Minibinder variants against archaeal ribonuclease P protein component 4

Target sequence: MGRRHVGKRDAKDIARERIETLFGLAEKEALGGSTARAKRYVTLALRLGERHKVRAGHKRTYCPSCYAFFTPPKNLRVRTHNGRVSMTCLECGHIIRYPVKRPRA

Starting binder sequence: DIWREALIHMARLYVRFANGEIGRAEVARQVERVRVPRIRRNLRRIVREADSPDLLAYRLMFAVMEVFGPVDSSFDLSYDPATDRYSVEINQ

This is the structural model for those sequences.
Amino acid sequence: MGRRHVGKRDAKDIARERIETLFGLAEKEALGGSTARAKRYVTLALRLGERHKVRAGHKRTYCPSCYAFFTPPKNLRVRTHNGRVSMTCLECGHIIRYPVKRPRA
Amino acid sequence: DIWREALIHMARLYVRFANGEIGRAEVARQVERVRVPRIRRNLRRIVREADSPDLLAYRLMFAVMEVFGPVDSSFDLSYDPATDRYSVEINQ
């Protein structure tokens, strides 16, 4: 009863917690073989981030094109060349490329 | 280069574990041979926190991907569904 003001900050914190839960469920379902259910959890998490104007995070764990949750190397090909990583989603063919920096010594 | 050494060790460790050739206890022992302290600490955490072999394999794979980039070499991790076997090829 003592809540004086439930602001947008509190709603965003709740959304962040729900997003983390949804990505945990996506991981569990994908490892358990349910690719369709894992994809649904990813899309729900992304919708929450958009709705509440919070960063959903978890980039590189799912395909940004088809939203499959990655279980490398089974549905994701990972190659590296010249300091760059190339990730190919085997569900839809989308390619993610990014450079990798050496961690600080 | 201890970064290249760590990468090769981690990739081979992952493949052996994913193929069922070694168990969690051997993974824990082999993690201690990694000579880059930050990587070793992260791997210890992964082994400690993973509740299942599938989760351990999954987290080890992402740890390999995070370390690989500054090494001037190429690697190709593959899975053959006909034989249910994982392999890694590392070239300079």

All structures and binding effects here are computed rather than measured, so they may be mistaken.

Problem: The starting binder is the first working design. What does p.Ser74Asp, in its first strand, do?

Solution: Predicted affinity is essentially unchanged, so the change is not kept. The binder cannot be placed reliably on the target with either side chain, leaving no contacts to interpret.

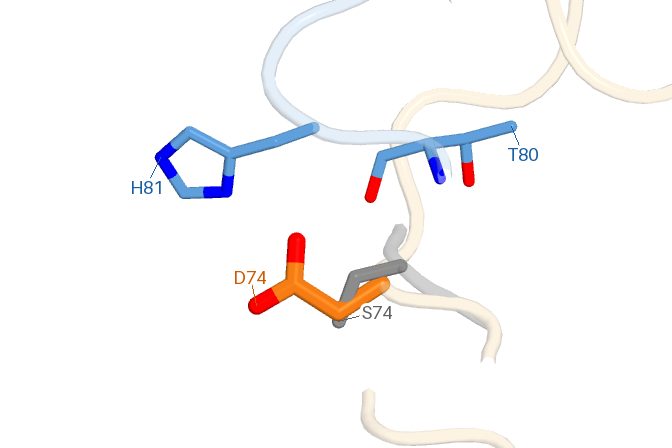
The binder change p.Ser74Asp is shown with target Thr80 and His81, with the old side chain gray, the new one orange and target residues blue. Here and below, any dashes link polar atoms that lie close in one sampled model; the text follows the consensus of the predictions, so the two can differ.

Problem: How does p.Arg38Ser, in the binder's third helix, fare?

Solution: It leaves predicted affinity about the same. Removing this positive charge still gives no dependable binding arrangement, and the arginine stays.

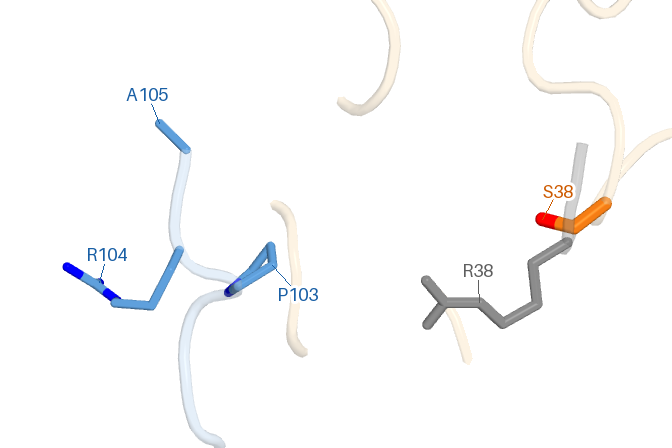
The binder change p.Arg38Ser appears with target Pro103, Arg104 and Ala105.

Problem: What follows from p.Ser78Thr, in the binder's first strand?

Solution: Predicted affinity hardly moves. Threonine generally suits strands, but the binder's placement remains uncertain, and the change is set aside.

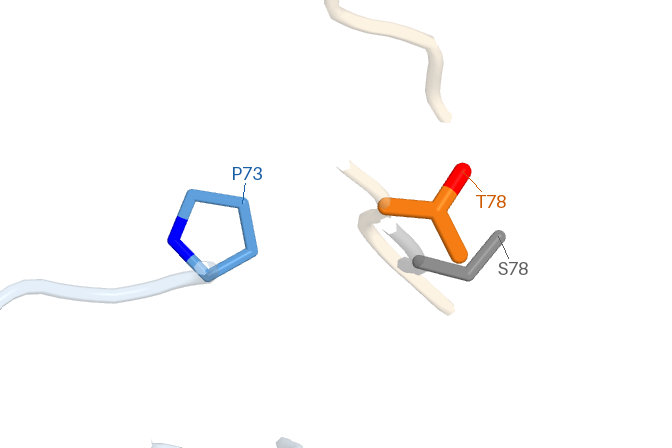
The binder change p.Ser78Thr is drawn with target Pro73.

Problem: What is the effect of p.Asp72Ile, in a binder loop?

Solution: The variant has similar predicted affinity. Trading a charge for a hydrophobic side chain does not settle where the binder sits, so the starting sequence remains the working design.

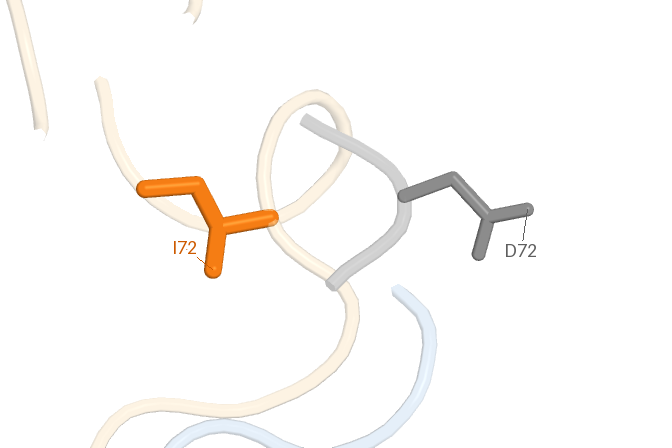
The binder change p.Asp72Ile is shown with the old binder overlaid on the new pose and no target residue near enough to draw.

Problem: What happens with p.Phe68Met and p.Pro70Gln together, in the binder's fourth helix?

Solution: Predicted affinity is far higher, and both changes enter the working design. The binder now takes a defined position. Its Met68 lies against the target strand at Val78, Arg79 and Thr80, while its Gln70 meets target Pro103. Flexible methionine may fit the strand better than a rigid ring, and replacing proline frees the backbone, but neither change can be credited separately.

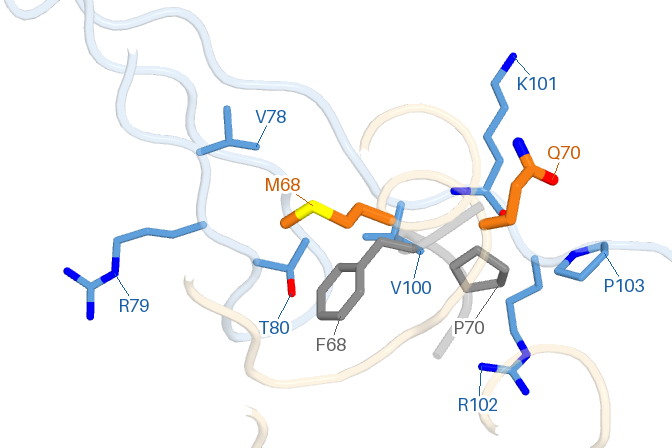
The binder changes p.Phe68Met and p.Pro70Gln appear with target Val78 to Thr80 and Val100 to Pro103.

Problem: How do p.Trp3His and p.Tyr14Trp, both in the binder's first helix, compare with the working design?

Solution: Predicted affinity stays about level, and neither is kept. Binder position 3 still touches target Pro103, and position 14 still touches target Pro73, suggesting that these prolines accept different rings. Hydrogen bonds appear from binder Tyr58 to the target Phe70 backbone and between the backbones of binder Leu77 and target Val78, without evident benefit.

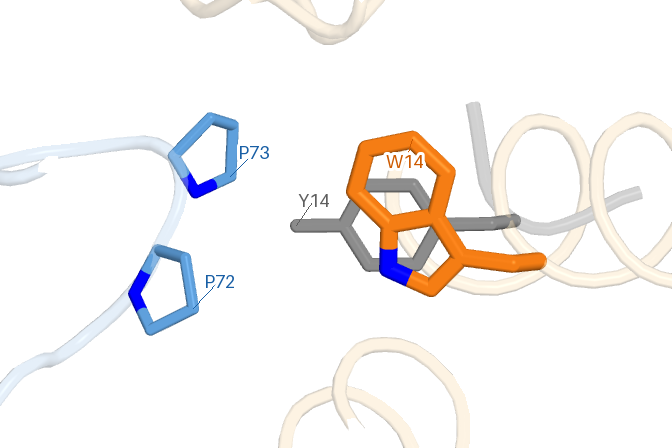
The binder change p.Tyr14Trp is shown with target Pro72 and Pro73.

Problem: What does p.Met65Ser do in the binder's fourth helix?

Solution: It makes predicted affinity far lower and is dropped. Binder Met65 rests on a hydrophobic patch of target Pro72, Val78 and Met87. Serine is probably too short and polar to cover it, and the binder no longer has a reliable placement.

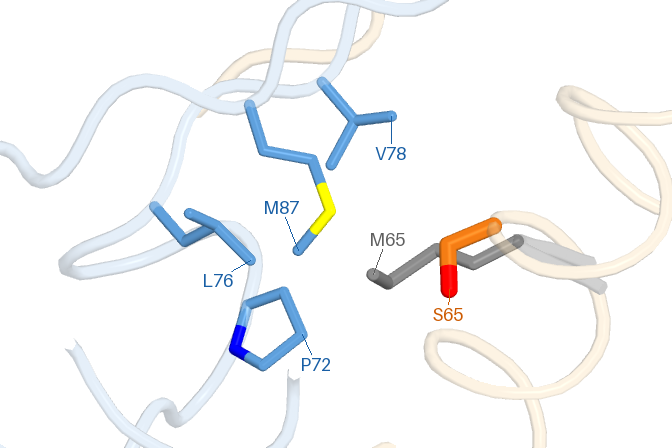
The binder change p.Met65Ser appears with target Pro72, Leu76, Val78 and Met87.

Problem: What comes of pairing p.Leu55Phe with p.Met68Ile in the same helix?

Solution: Predicted affinity is lower, so the working design stands. Binder Leu55 only grazes target Glu27 and Leu31, whereas phenylalanine presses against both and Lys28. Binder Ile68 keeps target Thr80 but trades Val78 and Arg79 for Val85. Binder Phe75 and Leu77 also gain contact with target Thr80 and Pro73, respectively. Branched isoleucine may follow the target strand less well than methionine, though either change could be responsible.

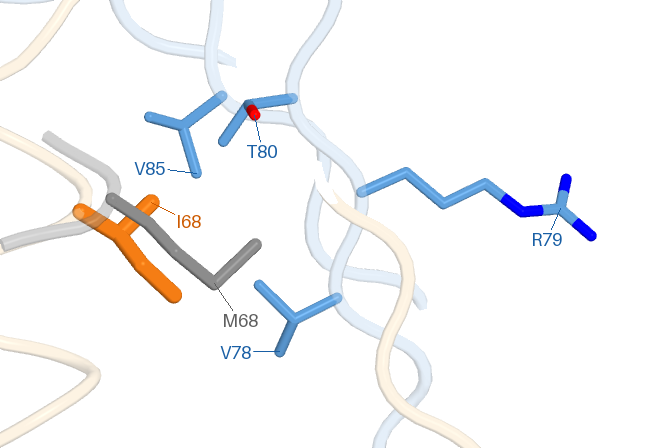
The binder change p.Met68Ile is drawn with target Val78, Arg79, Thr80 and Val85.

Problem: How does the binder respond to p.Tyr58Phe in its fourth helix plus p.Tyr79Arg in its first strand?

Solution: The pair gives much lower predicted affinity and is discarded. Binder Phe58 retains target Glu27, Leu31 and Phe69 and adds Phe70 and Thr71. Binder Arg79 keeps target Pro73 but loses Lys74, whose positive charge may repel it. Despite some new contacts elsewhere, binder Tyr14 leaves target Pro73, and binder Asp76 loses its salt bridge to target Arg77. The effects of the two changes cannot be separated.

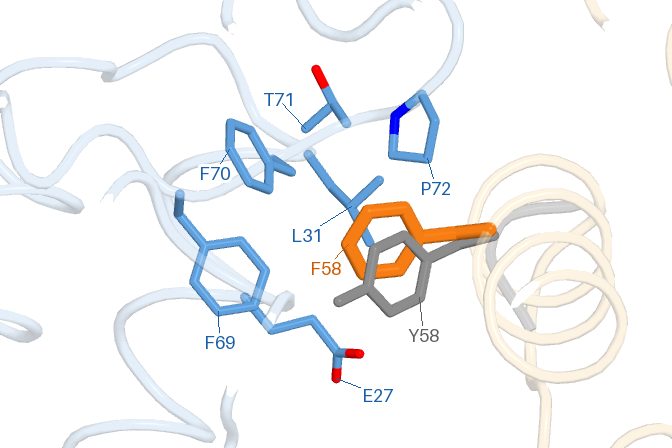
The binder change p.Tyr58Phe appears with target Glu27, Leu31 and Phe69 to Pro72.

Problem: What results from p.Arg59Glu, in the binder's fourth helix?

Solution: Predicted affinity is far lower, and arginine is retained. Binder Arg59 forms a salt bridge with Glu27 on a target helix. Glutamate puts two negative charges together, probably turning attraction into repulsion.

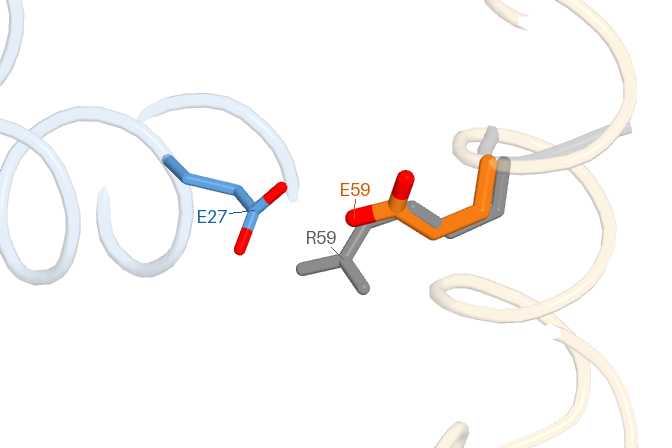
The binder change p.Arg59Glu is shown with target Glu27.

Problem: What happens when the binder carries p.Met65Arg in its fourth helix and p.Asp72Thr in the following loop?

Solution: This variant has far lower predicted affinity and is not kept. In the working design, binder Met65 covers the hydrophobic patch and binder Asp72 hydrogen-bonds to the target Gly83 backbone. The variant has no trustworthy placement. A charge on that patch is a plausible cause, consistent with the serine result, but the loop change may contribute.

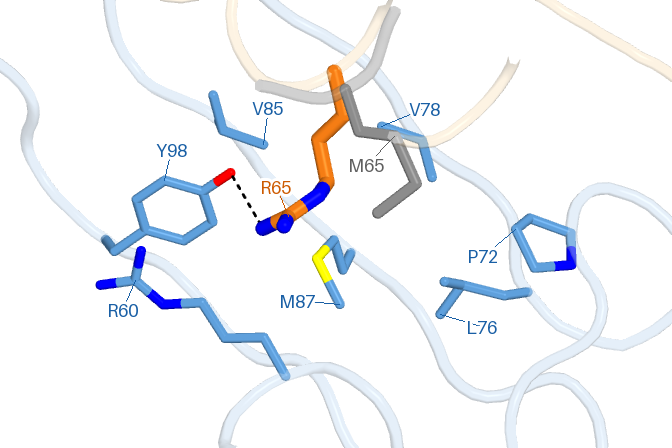
The binder change p.Met65Arg appears among target residues including Arg60, Pro72, Val78 and Met87.

Problem: How does p.Tyr79Glu, in the binder's first strand, fare?

Solution: Predicted affinity is much lower, so tyrosine stays. Its ring lies against target Pro73 and Lys74, and with glutamate the whole arrangement becomes uncertain. Although glutamate could in principle pair with lysine, this loop seems to prefer a broad ring surface, which also fits the earlier arginine variant.

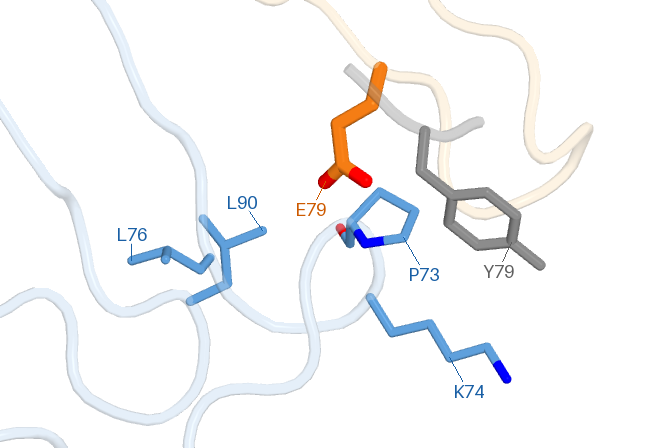
The binder change p.Tyr79Glu is drawn with target Pro73, Lys74, Leu76 and Leu90.

Problem: What does p.Arg59Tyr do in the binder's fourth helix?

Solution: The result is lower predicted affinity, and the change is dropped. Tyrosine only brushes target Glu27, and the salt bridge is gone. The loss is smaller than with glutamate, plausibly because a neutral residue removes attraction without adding repulsion.

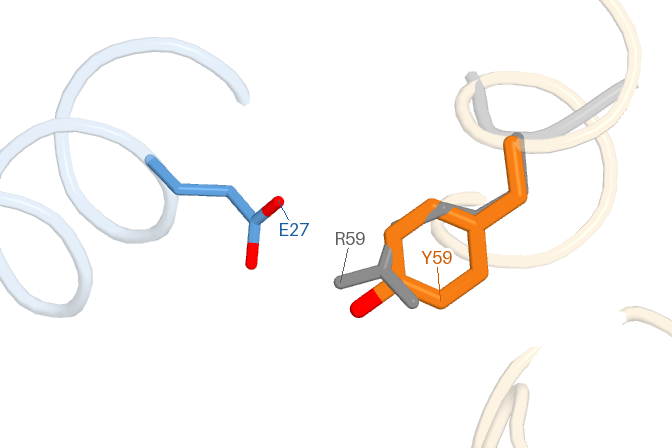
The binder change p.Arg59Tyr appears with target Glu27.

Problem: What is the effect of p.Phe62Met, in the same helix?

Solution: Predicted affinity is far higher, and the change joins the working design. Binder Phe62 contacts target Thr61 and Pro72, while methionine contacts only Pro72. The contacts alone do not explain the gain, although a slimmer, flexible side chain may let the helix settle more comfortably.

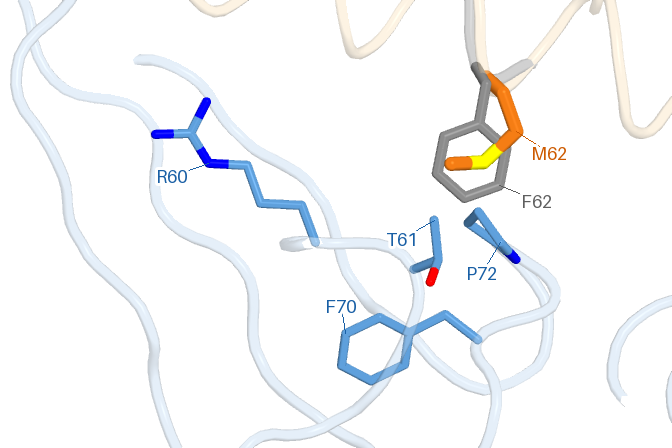
The binder change p.Phe62Met is shown with target Arg60, Thr61, Phe70 and Pro72.

Problem: What follows from p.Ser74Gln, in the binder's first strand?

Solution: There is little difference in predicted affinity, and serine stays. Both side chains merely skim target Thr80 and His81, suggesting a peripheral position. Binder Met65 loses a contact with target Leu76 at no clear cost.

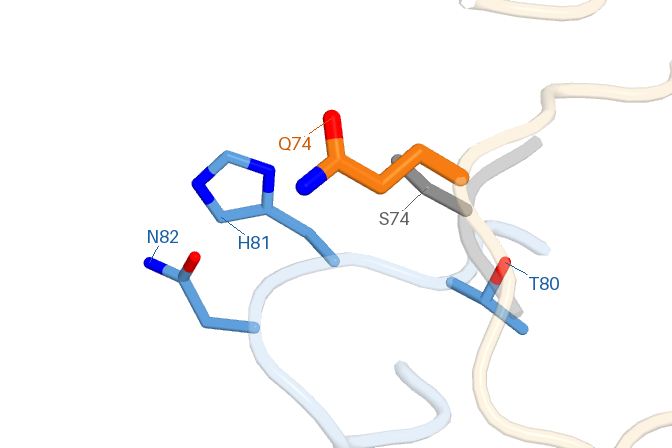
The binder change p.Ser74Gln is drawn with target Thr80, His81 and Asn82.

Problem: How does p.Phe75Met, in the same strand, compare?

Solution: Predicted affinity is higher, and the change is kept. Binder position 75 hydrogen-bonds through its backbone to target Thr80 with either side chain. The gains lie elsewhere: binder Met61 reaches target Val78, and binder Gln70 and Asp72 form backbone hydrogen bonds with target Arg102. Methionine may therefore help indirectly, by letting neighboring segments adjust.

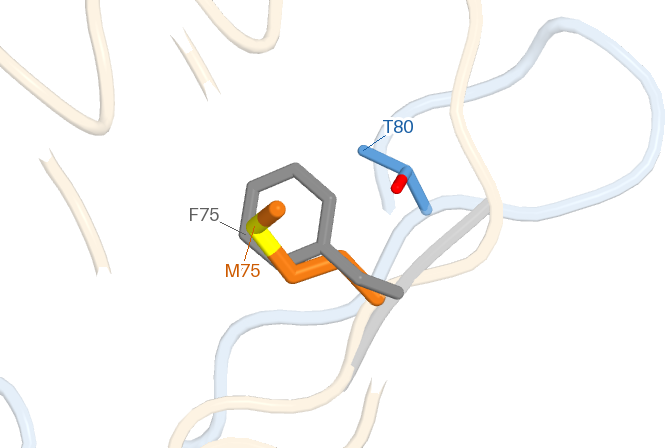
The binder change p.Phe75Met appears with target Thr80.

The best design overall carries p.Phe62Met, p.Phe68Met, p.Pro70Gln and p.Phe75Met. Its predicted affinity is far higher than that of the start, and its interface is modelled with confidence.

Final binder sequence: DIWREALIHMARLYVRFANGEIGRAEVARQVERVRVPRIRRNLRRIVREADSPDLLAYRLMMAVMEVMGQVDSSMDLSYDPATDRYSVEINQ

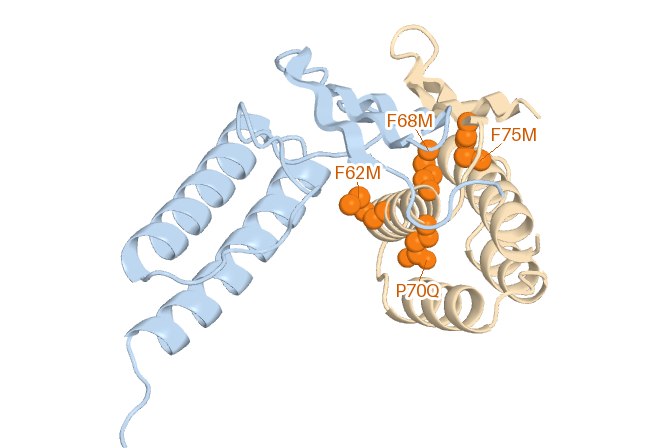
The final complex shows the target in pale blue and the binder in pale orange, with side chains that differ from the start as orange spheres.

The predictions favor a binder helix that lays flexible hydrophobic side chains, here Met61, Met62, Met65 and Met68, across the target surface around Pro72, Val78 and Met87. Beside it, binder Met75 and Leu77 pair through their backbones with target Thr80 and Val78, while binder Gln70 and Asp72 hold the target loop at Arg102. They also favor a positive charge at binder position 59, facing target Glu27, and tyrosine at binder position 79, against target Pro73 and Lys74. In the binder, the predictions argue against small polar or charged residues at 65, charged residues at 79, losing the positive charge at 59, and phenylalanine at 62 or 75. Methionine also looks preferable to phenylalanine or isoleucine at binder position 68, though that evidence comes only from paired changes.